Fitting a helical minibinder to an ABM domain

A protein surface that mixes oily side chains with charged and polar ones poses an awkward chemical problem. A binder has to cover the hydrophobic parts, yet any polar group it buries along the way loses its water and needs a new partner. Our site is such a surface, formed by helix, strand and loop on an ABM domain-containing protein from Candidatus Heimdallarchaeota archaeon LC_3.

Here is the target sequence: MVHITISYSVEDYDKWNSTFNFHSETRKKAGCLSATVYVNPDDRNSLNILFEWDSKENFNKFLSNPELKEGMAKSGLTSQPTIKFWDLHKE

And here is the starting design, a minibinder of 82 residues: MNIEEAYKELKKEDFTKADLYYAMLLFTVYAEEKGKLSKKIEKKYYKKFQKVAKAIQEGKSIEEARKILKEALEEFEEEVNN

The predicted pose of the binder on its target:
Amino acid sequence: MVHITISYSVEDYDKWNSTFNFHSETRKKAGCLSATVYVNPDDRNSLNILFEWDSKENFNKFLSNPELKEGMAKSGLTSQPTIKFWDLHKE
Amino acid sequence: MNIEEAYKELKKEDFTKADLYYAMLLFTVYAEEKGKLSKKIEKKYYKKFQKVAKAIQEGKSIEEARKILKEALEEFEEEVNN
């Protein structure tokens, strides 16, 4: 299991949220175990999403999925996305 | 993942900011897969990608943006594979 954060800004949170939720089953079938969305309290269009994936390999394969690419185009990103990989401290 | 997918996105005639952001995502993951992602490499290439995004935002020609990005990608590939 891997923990990943992806941070970026969007043009319109509600548009992003609809697109994000539309792809929920696709992520789950690809190996996504959970997705938790945080927003900046001063700007709800500034997002930080905490993912748990069953493996780094499956996460990396999912990034090559054309559905993700199209979802990103529809999501209205206004900034460069930042990805970070984390270990759970308990381990 | 292979780096050629990111190159495909950047060779499109209708290259957009969305294509750039997707390519930046792929390159970050590619470096992580090779065990080469470090704070120094991440910071260096983040700055290069910022220049590309700024050029697009300022209405500079797509060819100028592609040139900057191509140079960054070639340098990145050399660092990750060496």

Every structure and binding outcome we discuss is a computed prediction, with no assay behind it.

The binder's second helix does most of the initial work. Its Tyr21 lies along the target's loop from Leu77 to Pro81, its Tyr22 hydrogen bonds to the backbone of the target's Leu63, and its Leu25 rests against the target's Leu63, Met72 and Ile83. All substitutions are in the binder, and we compare each variant with the baseline, meaning the best design so far.

We begin with valine 29 to leucine and glutamate 32 to serine. The predicted effect on affinity is detrimental. Val29 sits against the target's Asn60 and Leu63, while Glu32 touches its Phe85 and forms a salt bridge with its Lys56. The variant cannot be placed reliably on the target, so we cannot tell whether added bulk or lost charge matters more.

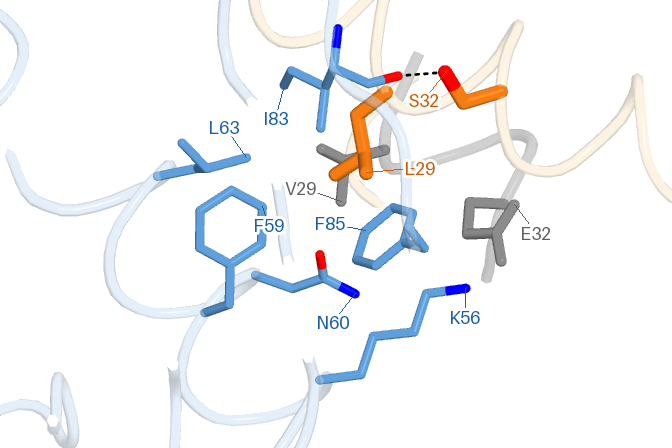
Valine 29 to leucine and glutamate 32 to serine near the target's Lys56, Asn60, Leu63 and Phe85, with old side chains gray, new ones orange and target residues blue. Only one of the repeated predictions is pictured each time, with dashes for its possible hydrogen bonds; a bond that most other predictions lack is treated as absent in the text.

Given asparagine 2 to leucine, tyrosine 46 to glutamate and glutamine 57 to asparagine, the next variant is expected to surpass the baseline in binding. Asn2, in the first helix, has no lasting contact, whereas leucine reaches the target's Leu63. In the third helix, position 46 lets go of the target's Gln80 and Asn57 grazes its Thr78. The leucine pairing is a plausible source of the gain, though nothing isolates it. All three substitutions enter the baseline.

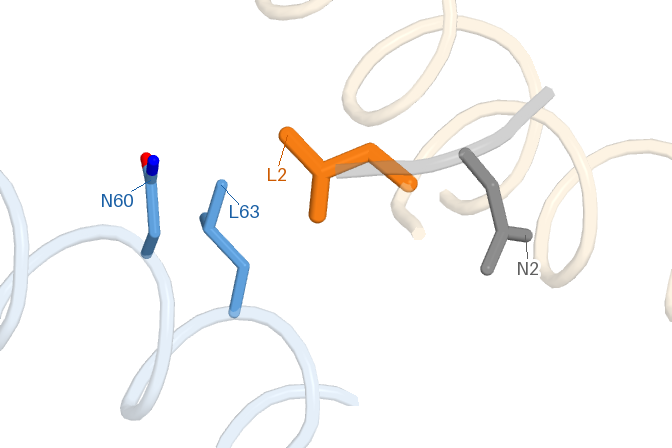
Asparagine 2 to leucine beside the target's Asn60 and Leu63, with the old binder laid onto the new pose.

With glutamate 5 to aspartate and glutamate 32 to serine, predicted binding comes out about equal to the baseline. Asp5 adds a hydrogen bond to the target's Ser64, and Ser32 touches the target's Phe85 as the glutamate does. Serine seems tolerable here, which casts some suspicion on the earlier Leu29. The baseline stands.

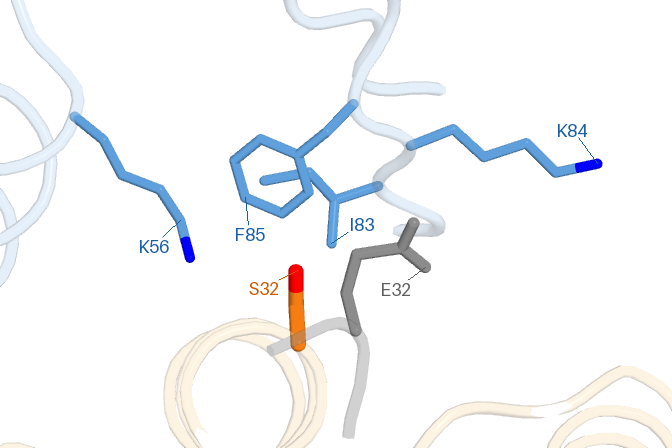
Glutamate 32 to serine, with the target's Lys56, Ile83, Lys84 and Phe85.

Modelled binding with glutamate 5 to isoleucine and phenylalanine 49 to histidine improves. Ile5 settles against the target's Ser64, where glutamate has no steady partner. In the third helix, Phe49 leans on the target's Gln80, and histidine only brushes it. The binder's Leu2, Leu25 and Val29 also pick up contacts, so the benefit may be spread across the interface. We keep both substitutions.

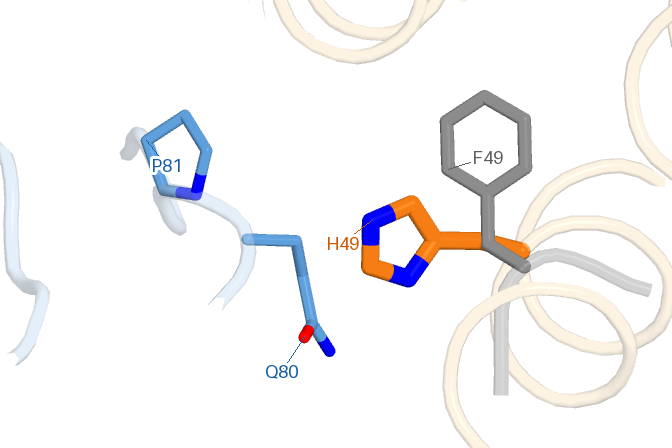
Phenylalanine 49 to histidine near the target's Gln80 and Pro81, with the old binder laid onto the new pose.

Now take tyrosine 22 to methionine and glutamate 33 to arginine. This variant's predicted grip is far looser than before. Methionine cannot supply Tyr22's hydrogen bond to the target's Leu63 backbone. Glu33 pairs with the target's Lys56 and Asn60, and arginine would bring a positive charge toward that lysine. No dependable pose emerges, so both explanations remain inferences, and we keep neither change.

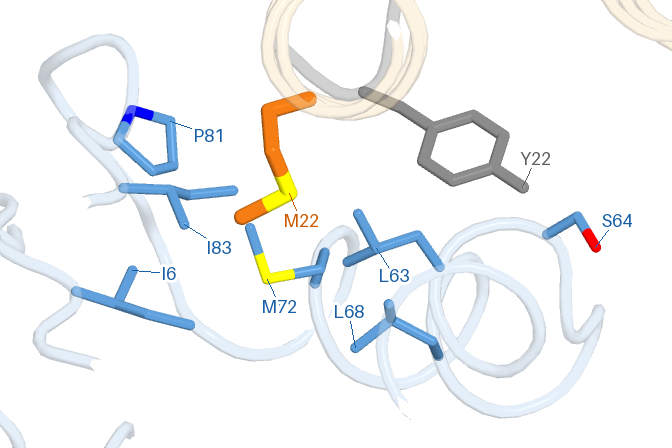
Tyrosine 22 to methionine, with the target's Leu63, Ser64, Leu68 and Met72.

For tyrosine 21 to isoleucine, valine 29 to proline and glutamate 33 to histidine, the binding outlook is likely very negative. Tyr21 spans the target's Leu77, Ser79, Gln80 and Pro81, but isoleucine reaches only Leu77. Pro29 and His33 lose their predecessors' contacts altogether. Proline also lacks the amide hydrogen a helix needs, so it may distort the main binding helix. The baseline is unchanged.

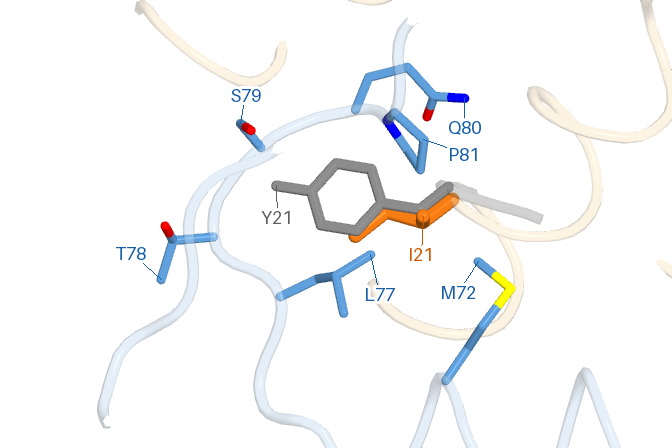
Tyrosine 21 to isoleucine beside the target's loop from Leu77 to Pro81.

Next come tyrosine 21 to phenylalanine, threonine 28 to serine and tyrosine 30 to tryptophan. The computed effect on affinity is beneficial. Phe21 keeps tyrosine's loop contacts and adds the target's Thr78, suggesting that the ring matters more than the hydroxyl. Ser28 touches the target's Ile83 more lightly than threonine, and position 30 stays clear of the target. We carry all three forward.

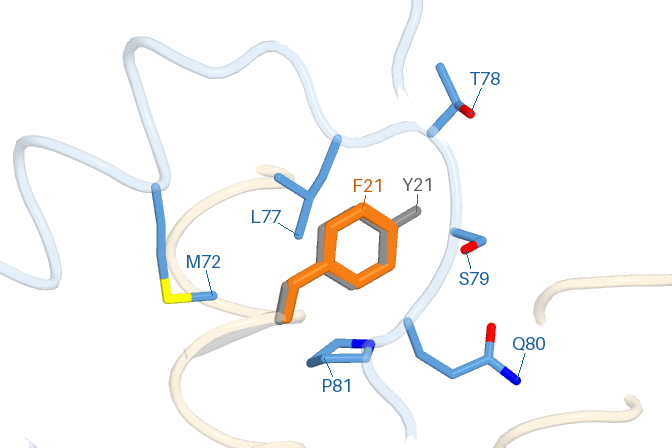
Tyrosine 21 to phenylalanine, with the target's Met72 and its loop from Leu77 to Pro81.

Given valine 29 to alanine and tyrosine 45 to lysine, the variant is expected to bind more strongly than the baseline. Val29 presses on the target's Phe59, Leu63 and Ile83, while alanine just skims this region. Lys45, replacing a residue with no steady contact, lands near the target's like-charged Lys84. Neither sounds helpful, but the binder's Ser28 now hydrogen bonds to the target's Ile83 backbone, and its Met24 and Glu32 gain contacts too. Perhaps a smaller residue lets the helix sit closer to the strand. This becomes the baseline.

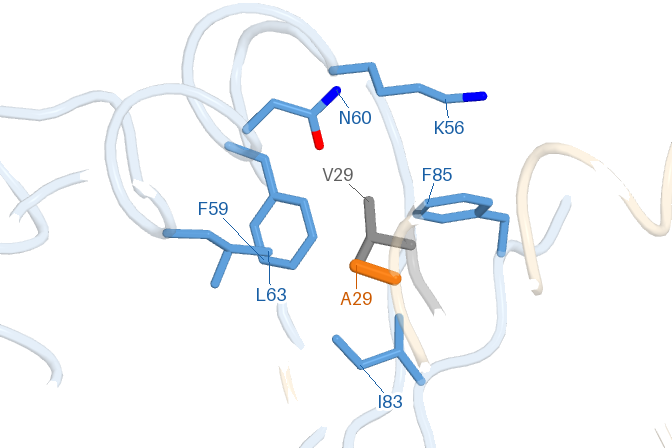
Valine 29 to alanine, facing the target's Phe59, Leu63, Ile83 and Phe85.

With isoleucine 5 to glutamate, phenylalanine 21 to tyrosine and histidine 49 to phenylalanine, predicted binding comes out much weaker. Each restores a starting residue. Glu5 hardly reaches the target's Ser64, although Tyr21 keeps its loop contacts and adds Gln80. In this baseline His49 hydrogen bonds to the target's Gln80 and touches its Thr82, and phenylalanine retains only nonpolar contact with Gln80. That missing bond is one possible cause. We stay with the baseline.

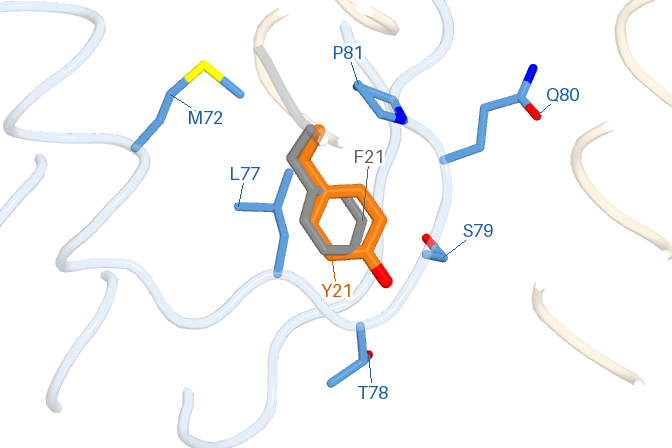
Phenylalanine 21 to tyrosine along the target's Leu77, Thr78, Ser79 and Gln80.

Computed binding with aspartate 19 to asparagine and tyrosine 22 to aspartate worsens sharply. Neutral Asn19 gives up a salt bridge to the target's Lys69. Asp22 scarcely touches that lysine and loses tyrosine's bond to the target's Leu63 backbone. A short carboxylate seems a poor stand-in for a long aromatic side chain, and the pair is set aside.

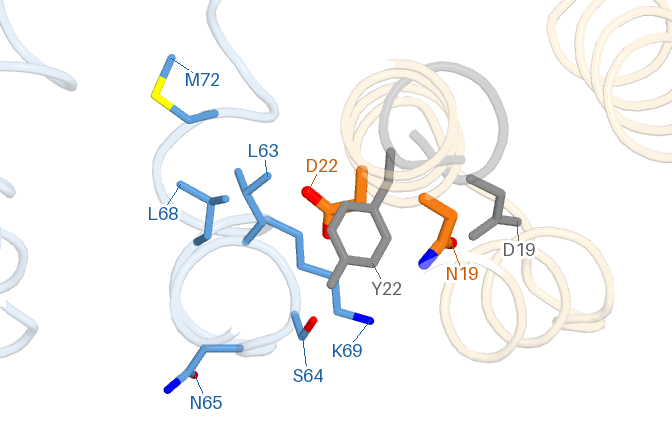
Tyrosine 22 to aspartate and aspartate 19 to asparagine, near the target's Leu63 and Lys69.

Consider tyrosine 22 to phenylalanine, leucine 26 to glutamine and alanine 29 to isoleucine. The variant's modelled grip is much looser than before. Phe22 lies against the target's Ser64, Asn65 and Lys69 but cannot bond to its Leu63 backbone. Gln26 makes that bond instead, giving up leucine's hydrophobic contact, and Ile29 presses on Leu63. The binder's Leu2 and Ile5 lose their contacts, so the new arrangement may displace the first helix. None of this is kept.

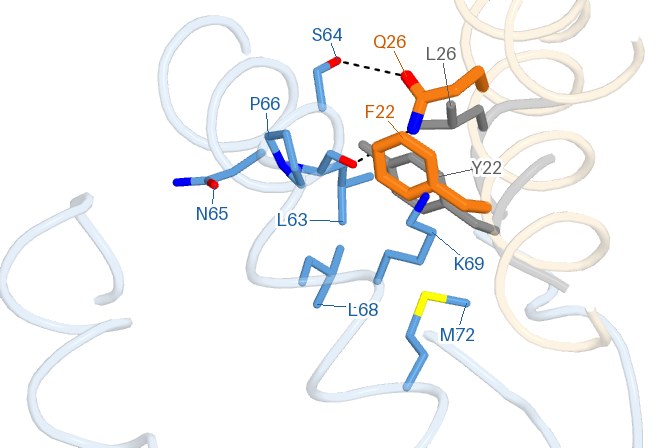
Tyrosine 22 to phenylalanine and leucine 26 to glutamine, with the target's Leu63, Ser64, Asn65 and Lys69.

For glutamate 32 to methionine and valine 52 to asparagine, the predicted binding outlook is strongly negative. Glu32 now lies along the target's Ile83, Lys84 and Phe85 and hydrogen bonds to the Phe85 backbone. Methionine keeps only side-chain contact with Phe85, and the binder's Lys36 loses its own bond to that backbone. Asn52 also loosens valine's contact with the target's Gln80. Either site could account for the drop, and the baseline remains.

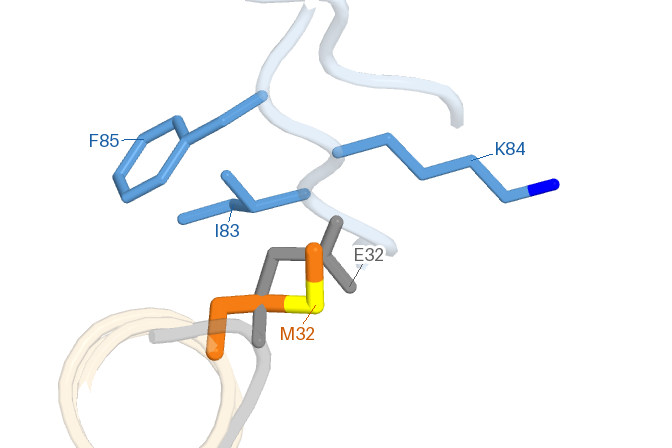
Glutamate 32 to methionine beside the target's Ile83, Lys84 and Phe85.

We turn to tyrosine 22 to phenylalanine, serine 28 to threonine and glutamate 46 to tyrosine. The expected effect on affinity is severely detrimental. Phe22 keeps the target's Lys69 but again lacks the bond to Leu63. Ser28 bonds to the target's backbone at Pro81 and Ile83, whereas threonine trades the Ile83 bond for one to Gln80. Neither residue at 46 holds a contact. The binder's Glu32 loses its backbone bond as well, so lost backbone pairing is a reasonable reading. We discard the variant.

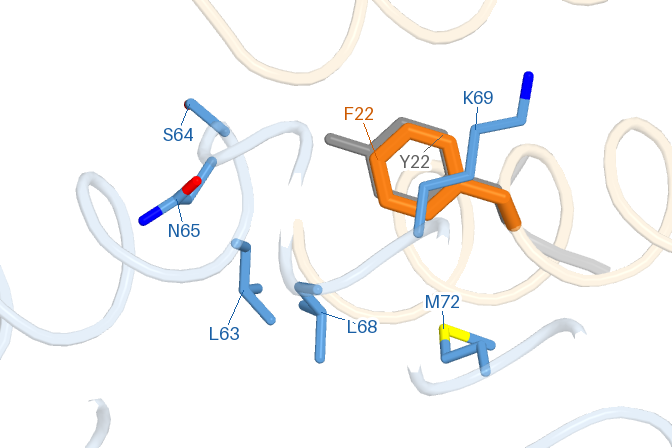
Tyrosine 22 to phenylalanine, with the target's Leu63, Asn65, Leu68 and Lys69.

Given glutamate 9 to leucine and glutamine 50 to glutamate, the variant is expected to bind better than the baseline. Leu9 abandons a salt bridge to the target's Lys69, and neither new residue has a steady target contact, so their own contacts do not explain the gain. Nearby, the binder's Ala18 meets Lys69, and its Tyr22 gains contact with the target's Pro66 and a bond to the Asn65 backbone. We adopt both substitutions.

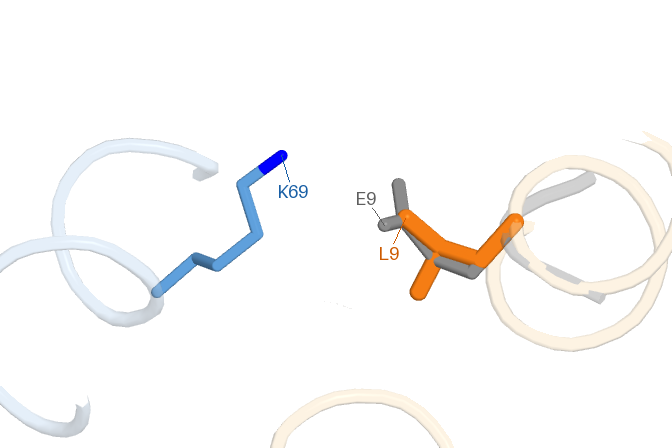
Glutamate 9 to leucine near the target's Lys69.

With isoleucine 41 to leucine and histidine 49 to phenylalanine, computed binding comes out far weaker than the baseline. Position 41 is off the interface either way. Phe49 rests on the target's Gln80 without histidine's hydrogen bond, and the salt bridge from the binder's Asp19 to the target's Lys69 disappears. Histidine is the likelier loss, though Leu41 could alter the binder's own packing. The baseline stays.

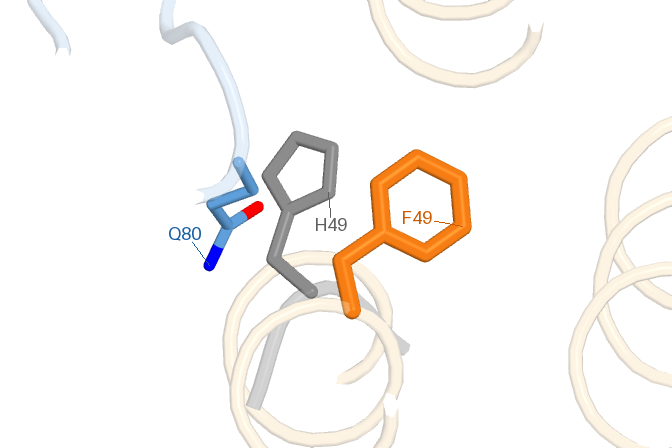
Histidine 49 to phenylalanine beside the target's Gln80, with the old binder laid onto the new pose.

Predicted binding with glutamate 32 to leucine and histidine 49 to phenylalanine worsens. Leu32 still touches the target's Ile83 and Phe85, but loses Lys84 and the backbone bond. Phe49 again cannot hydrogen bond to the target's Gln80. Both changes replace a polar link with plain packing, which apparently does not compensate, and neither is kept.

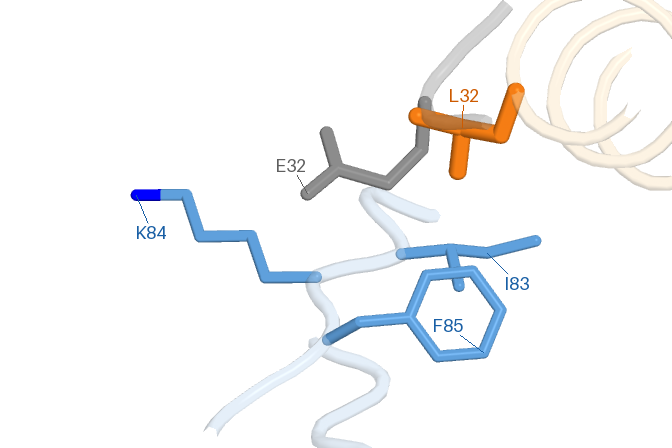
Glutamate 32 to leucine, with the target's Ile83, Lys84 and Phe85.

The best design overall is therefore the one that acquired Leu9 and Glu50. It is predicted to bind far better than the start, with a confidently modelled interface.

Its sequence is: MLIEIAYKLLKKEDFTKADLFYAMLLFSAWAEEKGKLSKKIEKKKEKKHEKVAKAINEGKSIEEARKILKEALEEFEEEVNN

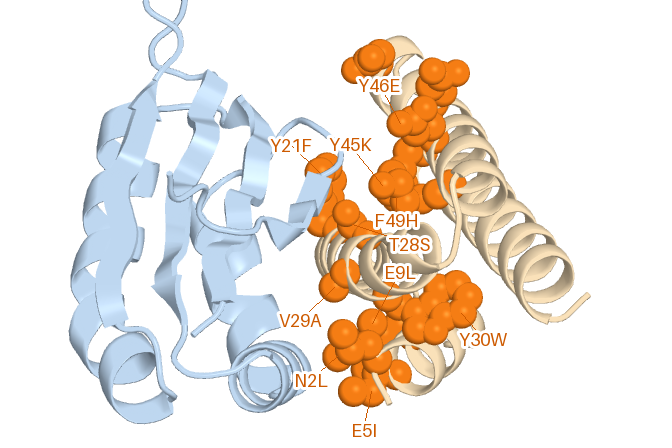
The final complex, with the target pale blue, the binder pale orange and side chains that differ from the start as orange spheres.

So what does this target want? Since substitutions always come in groups, we are reading patterns. The predictions favor a hydrophobic center, with the binder's Leu2, Leu25 and Leu26 gathered around the target's Leu63 and Ile5 against its Ser64. They favor an aromatic ring at binder position 21, preferably phenylalanine, on the loop from Leu77 to Ser79. At 22 they favor tyrosine, which bonds to the target's Leu63 and Asn65 backbone, and every variant replacing it fares much worse.

Along the target's strand, the predictions favor small binder residues, serine at 28 and alanine at 29, with Glu32 and Lys36 bonding to the backbone of the target's Phe85. At the edges they favor the binder's His49 and Val52 against the target's Gln80, and its Asp19 paired with the target's Lys69. They argue against bulk or proline at binder position 29, losing the hydroxyl at 22, and nonpolar replacements at 32 and 49, where the hydrogen bonds appear to be worth more than packing alone.